The target is an Arc-like DNA binding domain-containing protein from Enterobacteriaceae. The site is an almost entirely helical surface in its C-terminal portion, where leucines and alanines lie among charged side chains.

Target sequence: MSKFPSQEMDRFNVRLPAGMRDAIADRAKRNGRSMNSEIVDIISSALSQPALAQEGIEYLLGLAEEGEAEKLSKNDRDRARSLVLDAAAIMAHRLESESKDLRILLYLASKDSPLKESEDLN

Starting design, a 78-residue minibinder: DDERIEVIEEKLRFLEKIISAMREFVETGDDGELRRALEELFEAMESNEPIRRIASSDARRKLERLKILLKLDRIFSQ

Structure prediction before any mutation:
């Protein structure tokens, strides 16, 4: 008996507040995705925690501003260090995305422009 | 035009250096290359015209936050 990778997806039931199912369906339609794919994207984004990363950064900045970082217990320092590494990983990912965009712009700029081609042909 | 290409090339050079150094920091805990790359970038934001053109207050704020994170990491690693 062979296993397919797609058959390893977990399944569970959730109850949603009134209106939330329709809101998710509307978002999925706008994004051109199935409702299941949209839910996975929402959960994945929440778990990568852009909002929690923001709260984590604000907590860390507060510690630095107040001079309280050295007063943390060992357990609290370990948690805070994990927040530093999480924030750095998120920032690195965002910079990588910007780098890809810039590489596309350089590629387009290095080719002969449509203006140059247009002048030659007409 | 040539000026825009130069700005993009300089920005990309610094971004790639920062990205590489950040990955090393995340993976190994070694912040040496990242600290040096940040120092170079902050100096360039003052004196390198292509980089000064991208040195918005928002970009500077994000880089300052990264510097603070490195300071905290050293404290937390003790």

The binder meets the site with helices 1 and 4. Every structure and binding outcome here is a computed prediction, with no experimental measurement behind it. All mutations are in the binder, and each mutant is made from and compared with the baseline, the best design so far.

Might the Lys11Arg + Ile19His mutant be expected to bind the target more poorly?

Result: Yes, far poorer binding is expected, and no reliable complex emerges. In baseline helix 1, Lys11 forms a salt bridge with target Glu98, and Ile19 rests on target Leu95 and Glu96. Arginine keeps the charge, so polar histidine beside a leucine is the likelier problem, though neither mutation is tested alone.

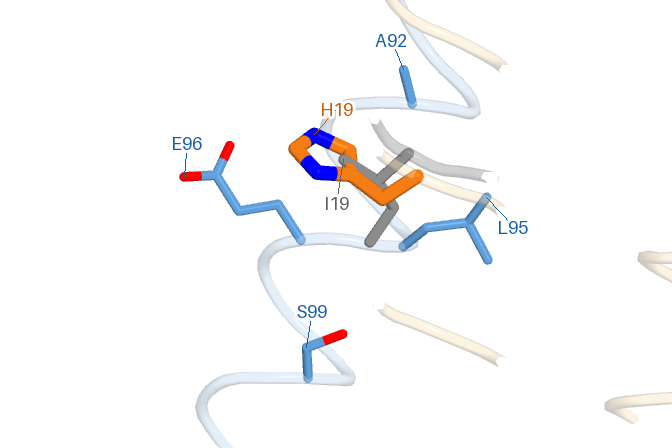
Ile19His near target Ala92, Leu95, Glu96 and Ser99, with the old side chain gray, the new one orange and target residues blue. Only one of the repeated predictions is pictured each time, with dashes for its possible hydrogen bonds; only those that persist from model to model count as bonds in the text.

Would Leu12His + Arg65Lys be a predicted gain or loss for binding?

Result: Neither one, so the baseline stays. His12 keeps the leucine's contacts with target Ser99 and Arg103, hydrogen-bonds to Ser99 and reaches Leu102 and Leu106. Lys65 still touches target Leu61 but lacks the arginine's salt bridge to Glu58. Binder Glu16 trades its salt bridge with target Arg103 for a hydrogen bond to Ser99. Gains and losses may simply cancel.

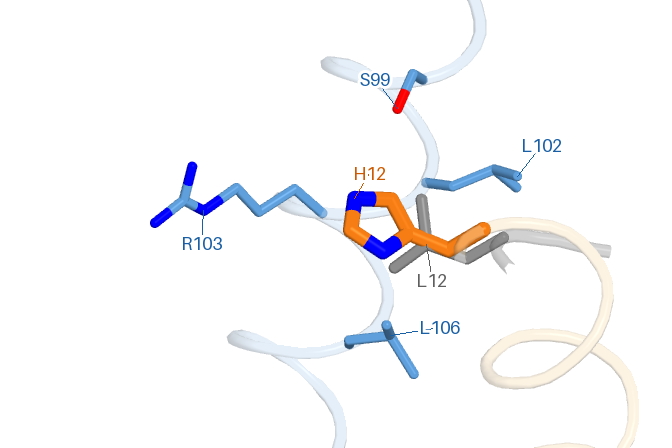
Leu12His among target Ser99, Leu102, Arg103 and Leu106.

Tighter or looser predicted binding after Ile8Val + Asp73Thr?

Result: Much looser, with no dependable placement on the target. Binder Ile8 lies against target Leu102 and Leu106, while Asp73 in helix 4 pairs with target Arg81. Valine shortens a hydrophobic contact and threonine removes a charge, so either could be responsible.

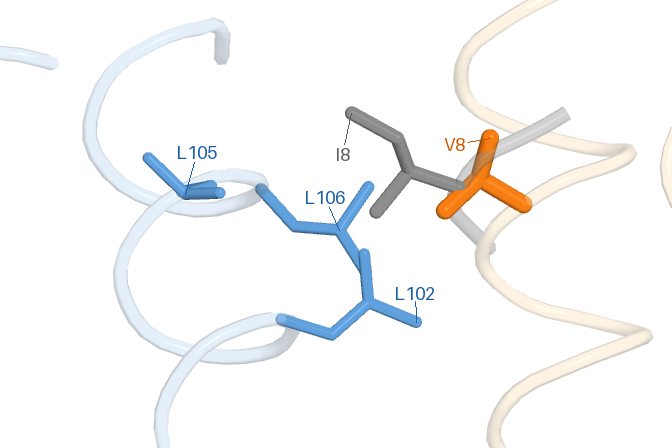
Ile8Val beside target Leu102, Leu105 and Leu106.

True or false: with Ile5Val + Val26Trp, the binder is no longer predicted to bind as well as the baseline.

Result: True, by a wide margin, and its position becomes uncertain. In helix 1, Ile5 touches target Ala109, and Val26 sits on target Ala88 and Ala89. Alanines let a neighboring helix come close, which may leave too little room for tryptophan.

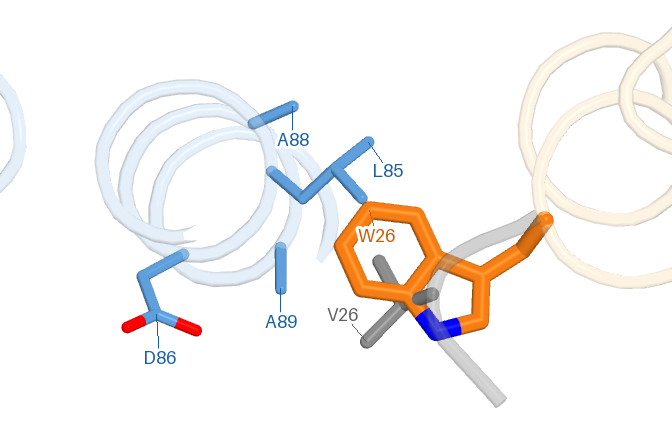
Val26Trp facing target Leu85, Asp86, Ala88 and Ala89.

Might Ile19Met + Leu72Glu + Phe76Met be expected to weaken binding?

Result: Yes, greatly; no trustworthy complex is predicted. Binder Leu72 covers target Leu60 and Ala64, and Phe76 nestles among target residues including Ala69, Ala80 and Val84. A charge on that nonpolar surface and the loss of the ring both look costly, and swapping Ile19 for a flexible methionine beside target Leu95 may contribute.

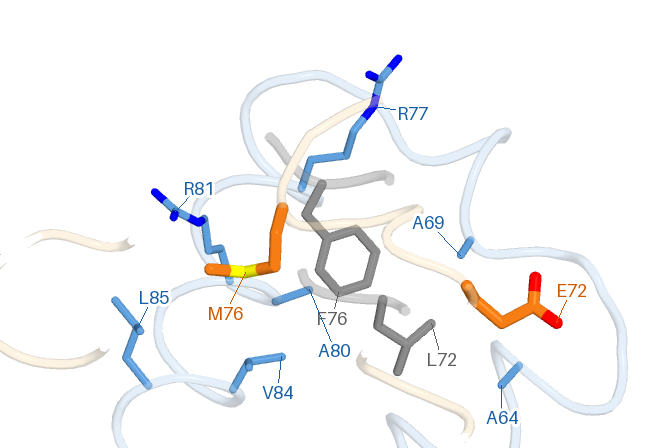
Phe76Met and Leu72Glu, laid onto the earlier design's pose, near target Ala64, Ala69, Arg77, Ala80, Arg81 and Val84.

Would Glu9Arg + Asp58Arg + Arg65Ile be a gain or a loss for modelled binding?

Result: A gain, and this mutant becomes the baseline. In helix 4, Arg65 gives up its salt bridge with target Glu58 and its contact with Leu61, and Ile65 settles against target Met91 instead. Arg9 touches target Leu106 as the glutamate did, and binder position 58 has no lasting contact before or after. The new hydrophobic pairing is a plausible cause, although the binder's more positive charge could also matter.

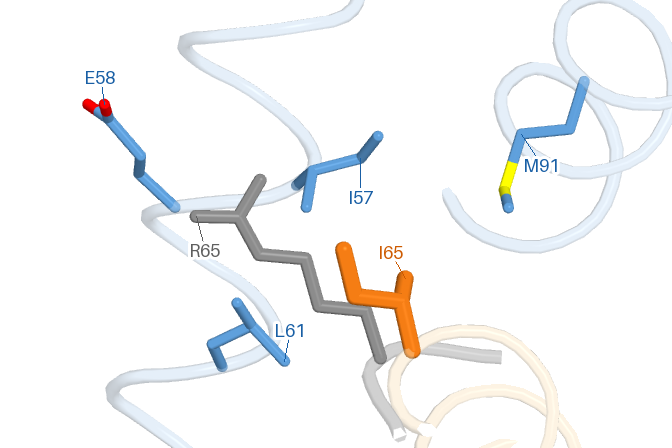
Arg65Ile near target Ile57, Glu58, Leu61 and Met91.

Is binding expected to be tighter or looser after Arg9Lys + Val26Trp + Leu66Ile?

Result: Far looser, with no settled binding mode. The mutations at binder Arg9, beside target Leu106, and Leu66, beside target Met91, are conservative. Suspicion again falls on tryptophan crowding target Ala88 and Ala89.

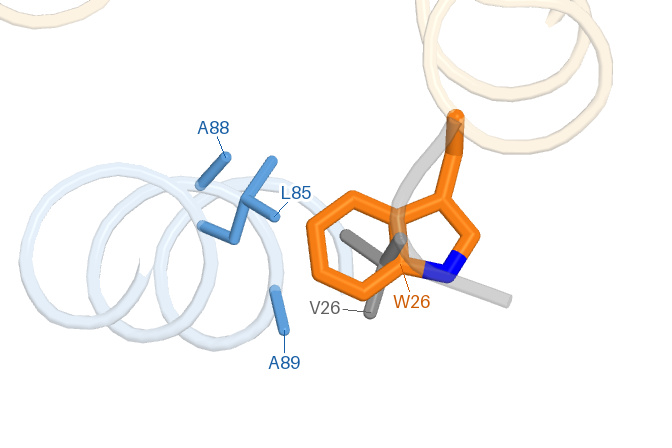
Val26Trp next to target Leu85, Ala88 and Ala89.

True or false: Val26Trp + Lys62Tyr leaves predicted binding weaker than the baseline's.

Result: True, much weaker, and the binder cannot be placed reliably. Tyrosine removes the salt bridge between binder Lys62 and target Glu98. Still, Val26Trp has now accompanied a collapse with three different sets of partners, which suggests that this position cannot take so much bulk.

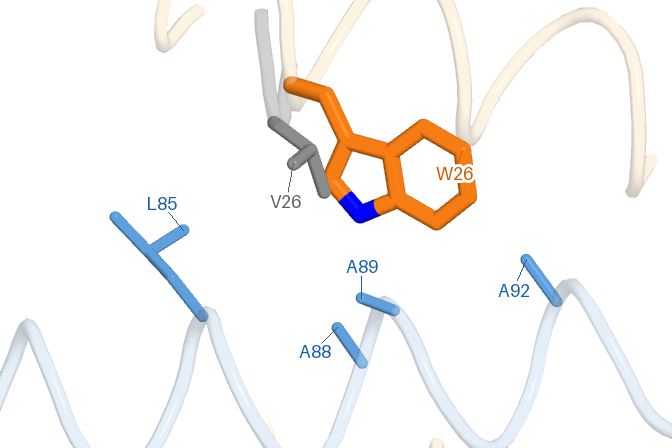
Val26Trp with target Leu85, Ala88, Ala89 and Ala92.

Might the Arg4Asn + Arg9Ile + Leu72Trp mutant be expected to bind more poorly?

Result: Yes, far more poorly, with no clear predicted arrangement. Binder Arg4 has no lasting target contact, and isoleucine could plausibly stand in for Arg9 against target Leu106. Tryptophan may overfill the space that binder Leu72 occupies over target Leu60 and Ala64.

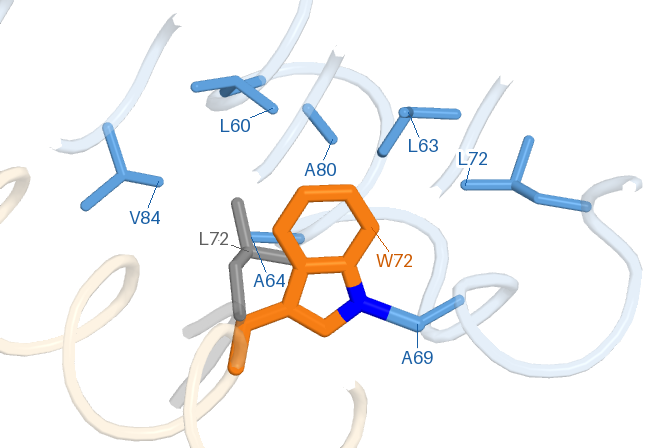
Leu72Trp among target Leu60, Leu63, Ala64, Ala69, Leu72, Ala80 and Val84.

Would Leu12Phe + Glu16Ser + Ile75Leu be a computed gain or loss for binding?

Result: A large loss, leaving the complex ill defined. Phenylalanine adds bulk where binder Leu12 meets target Ser99, Leu102 and Arg103. Serine cannot keep Glu16's salt bridge to target Arg103, and leucine reshapes Ile75's contact with target Ala69 and Glu70. Histidine was tolerated at position 12, so a ring alone is not an obvious explanation.

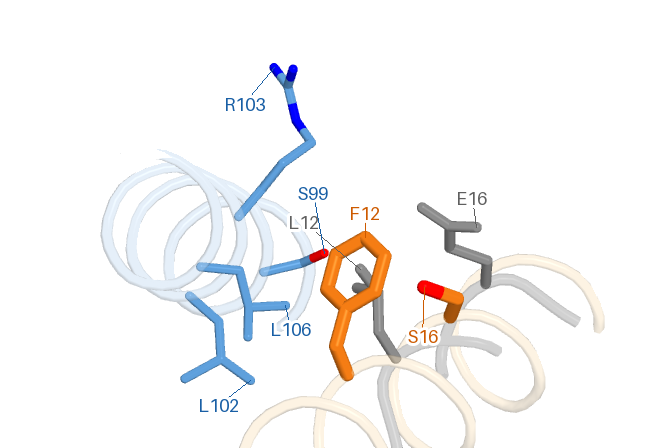
Leu12Phe and Glu16Ser opposite target Ser99, Leu102, Arg103 and Leu106.

Tighter or looser modelled binding after Asp2Glu + Lys62Ile?

Result: Tighter, and both mutations enter the baseline. Ile62 exchanges the lysine's salt bridge with target Glu98 for contact with target Met91, Arg94 and Leu95. Glu98 finds new binder partners, a hydrogen bond from Ser56 and a contact with Ala59, while helix 1 loses some contact with target Glu96, Glu98 and Leu106. Binder position 2 stays clear of the target, so better coverage of the nonpolar patch probably explains the gain.

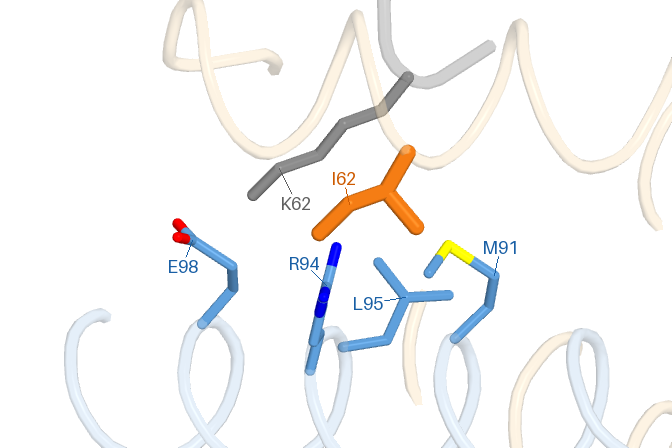
Lys62Ile beside target Met91, Arg94, Leu95 and Glu98.

True or false: with Ile68Met + Leu72Glu + Phe76His, binding is expected to fall below the baseline's.

Result: True, far below, and no convincing complex forms. Methionine alters binder Ile68's contact with target Leu61, glutamate again brings charge to target Leu60 and Ala64, and histidine offers a smaller, more polar ring to target Ala80 and Val84. Together they probably undo the hydrophobic face of helix 4.

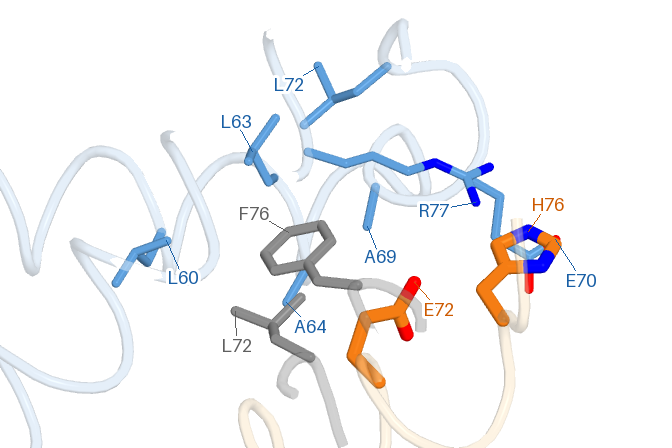
Phe76His and Leu72Glu, laid onto the earlier design's pose, near target Leu60, Leu63, Ala64, Ala69, Glu70, Leu72 and Arg77.

Might Leu12Ile + Leu69Tyr + Leu72Gln be expected to weaken binding?

Result: Yes, severely, and the predicted placement is unreliable. Tyrosine is large for binder Leu69's spot against target Ala87, and glutamine is polar for the surface of target Leu60 and Ala64. Leu12Ile, near target Leu102, is the mildest change chemically, but its own effect is hidden here.

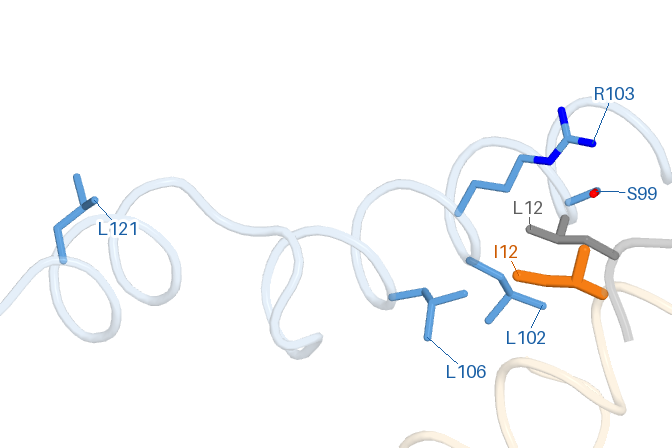
Leu12Ile near target Ser99, Leu102, Arg103, Leu106 and Leu121.

Would Ile62Val + Leu66Phe be a gain or a loss for predicted binding?

Result: A large loss, with no dependable docking. Both binder residues touch target Met91 in the baseline. Valine may no longer span that patch to target Leu95, while phenylalanine may crowd it, so staying hydrophobic is apparently not enough.

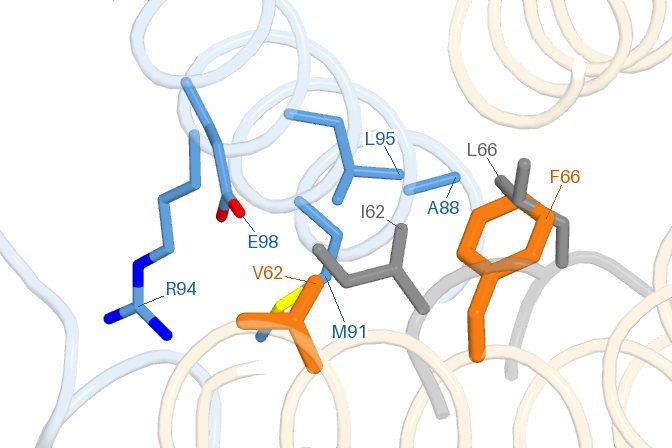
Ile62Val and Leu66Phe around target Ala88, Met91, Arg94, Leu95 and Glu98.

Is computed binding tighter or looser after Arg9His + Gly29Tyr + Leu69Met?

Result: Much looser, and the binder finds no clear position. Arg9 has no lasting contact in this baseline, Gly29 only grazes target Arg81 from a loop, and Leu69 meets target Ala87. Tyrosine might strain the loop or methionine fit less snugly, but the contacts do not settle it.

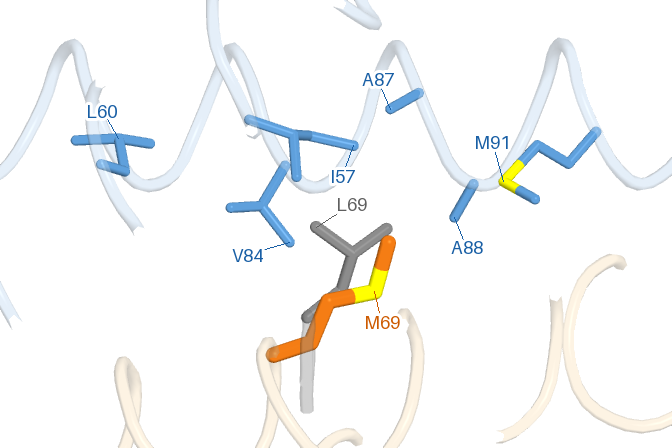
Leu69Met among target Ile57, Leu60, Val84, Ala87, Ala88 and Met91.

True or false: the Phe25Leu + Ala59Ile mutant is predicted to bind less well than the baseline.

Result: True, though the complex holds together. Binder Phe25 spans target Val84, Leu85 and Ala88, whereas leucine reaches only Leu85. Ile59 touches target Glu98 as the alanine did, but binder Ser56 loses its hydrogen bond there. Contacts also shift along helix 4, where Leu72 leaves target Ala64 for Leu61 and Ile75 leaves target Ala69. Either the lost ring or the added bulk could have unseated it.

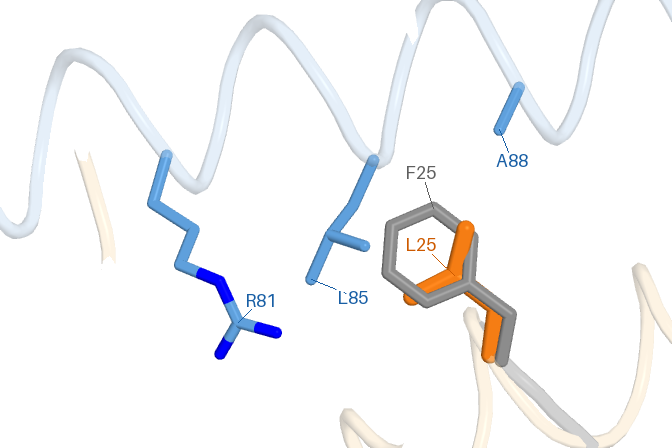
Phe25Leu, with the old binder laid onto the new pose, near target Arg81, Leu85 and Ala88.

Might the Leu69Thr + Ile75Tyr mutant be expected to bind more poorly?

Result: Yes, much more poorly, without a credible bound arrangement. Threonine is shorter and more polar than the leucine facing target Ala87, and tyrosine is bulkier than the isoleucine facing target Ala69 and Glu70. Either could spoil the fit of helix 4.

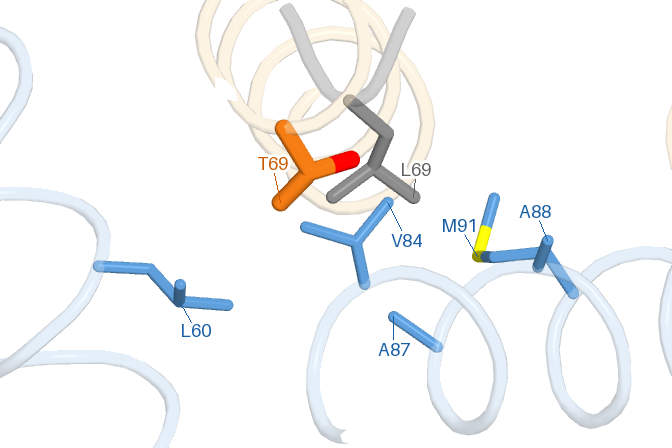
Leu69Thr near target Leu60, Val84, Ala87, Ala88 and Met91.

Would Met22Arg + Ala59Asn be a modelled gain or loss for binding?

Result: A large loss, and the complex becomes uncertain. Binder Met22 lies against target Ala88, Met91 and Ala92, where arginine would probably bury an unpaired charge. Asparagine may also crowd target Glu98, which Ala59 touches.

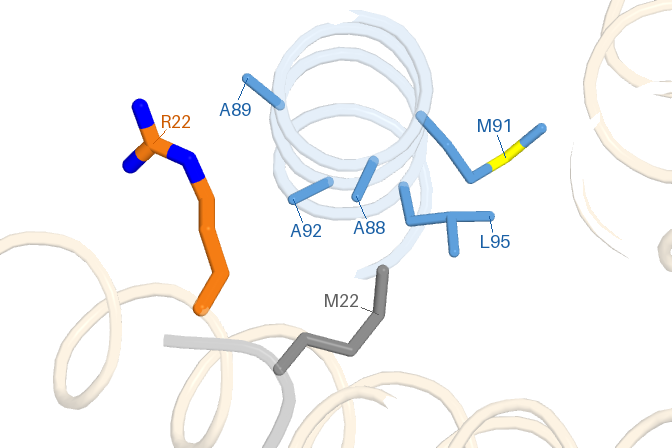
Met22Arg facing target Ala88, Ala89, Met91, Ala92 and Leu95.

Tighter or looser predicted binding after Leu12Ile + Met22Ala?

Result: Tighter, and this mutant becomes the baseline. Ile12 keeps target Leu102 and Arg103 and exchanges Ser99 for Leu106. Ala22 gives up the methionine's contacts and only brushes target Ala92. Yet binder Arg9 regains target Leu106, Ile18 reaches target Leu95, and Glu16 hydrogen-bonds to target Ser99. The small alanine may let helix 1 seat better, although neither mutation is isolated. The earlier collapse involving Leu12Ile now seems more likely due to its partners at positions 69 and 72.

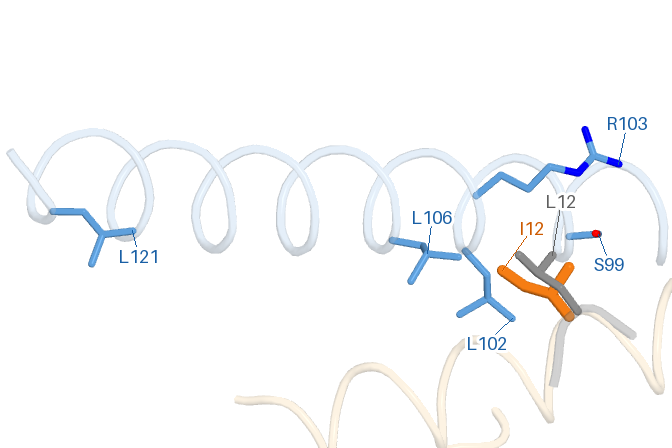
Leu12Ile with target Ser99, Leu102, Arg103, Leu106 and Leu121.

This mutant is the best design overall, predicted to bind far better than the start through a confidently modelled interface. It carries Asp2Glu + Glu9Arg + Leu12Ile + Met22Ala + Asp58Arg + Lys62Ile + Arg65Ile.

Final sequence: DEERIEVIREKIRFLEKIISAAREFVETGDDGELRRALEELFEAMESNEPIRRIASSRARRILEILKILLKLDRIFSQ

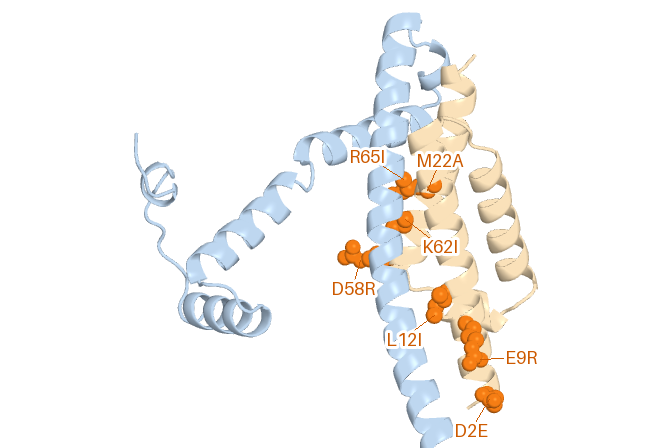
The whole final complex, with the target pale blue, the binder pale orange and side chains that differ from the start as orange spheres.

The predictions favor a closely fitted hydrophobic face on both binder helices. On helix 1, that means isoleucines at 8 and 12 toward target Leu102 and Leu106, Ile19 on target Leu95, and Phe25 with compact Val26 around target Ala88, while alanine suffices at 22. On helix 4, it means isoleucines at 62 and 65 around target Met91, in place of salt-bridging residues, followed by leucines at 66, 69 and 72 and Phe76 against target Ala80 and Val84. Charges suit the flanks, where the final binder's Glu16, Arg23, Arg58 and Asp73 pair with target Arg103, Glu96, Glu98 and Arg81, respectively.

Because mutations come in groups, the warnings are inferences. The predictions argue against tryptophan at binder position 26, arginine at 22, polar or oversized side chains at 69 and 72, and giving up the phenylalanines at 25 and 76.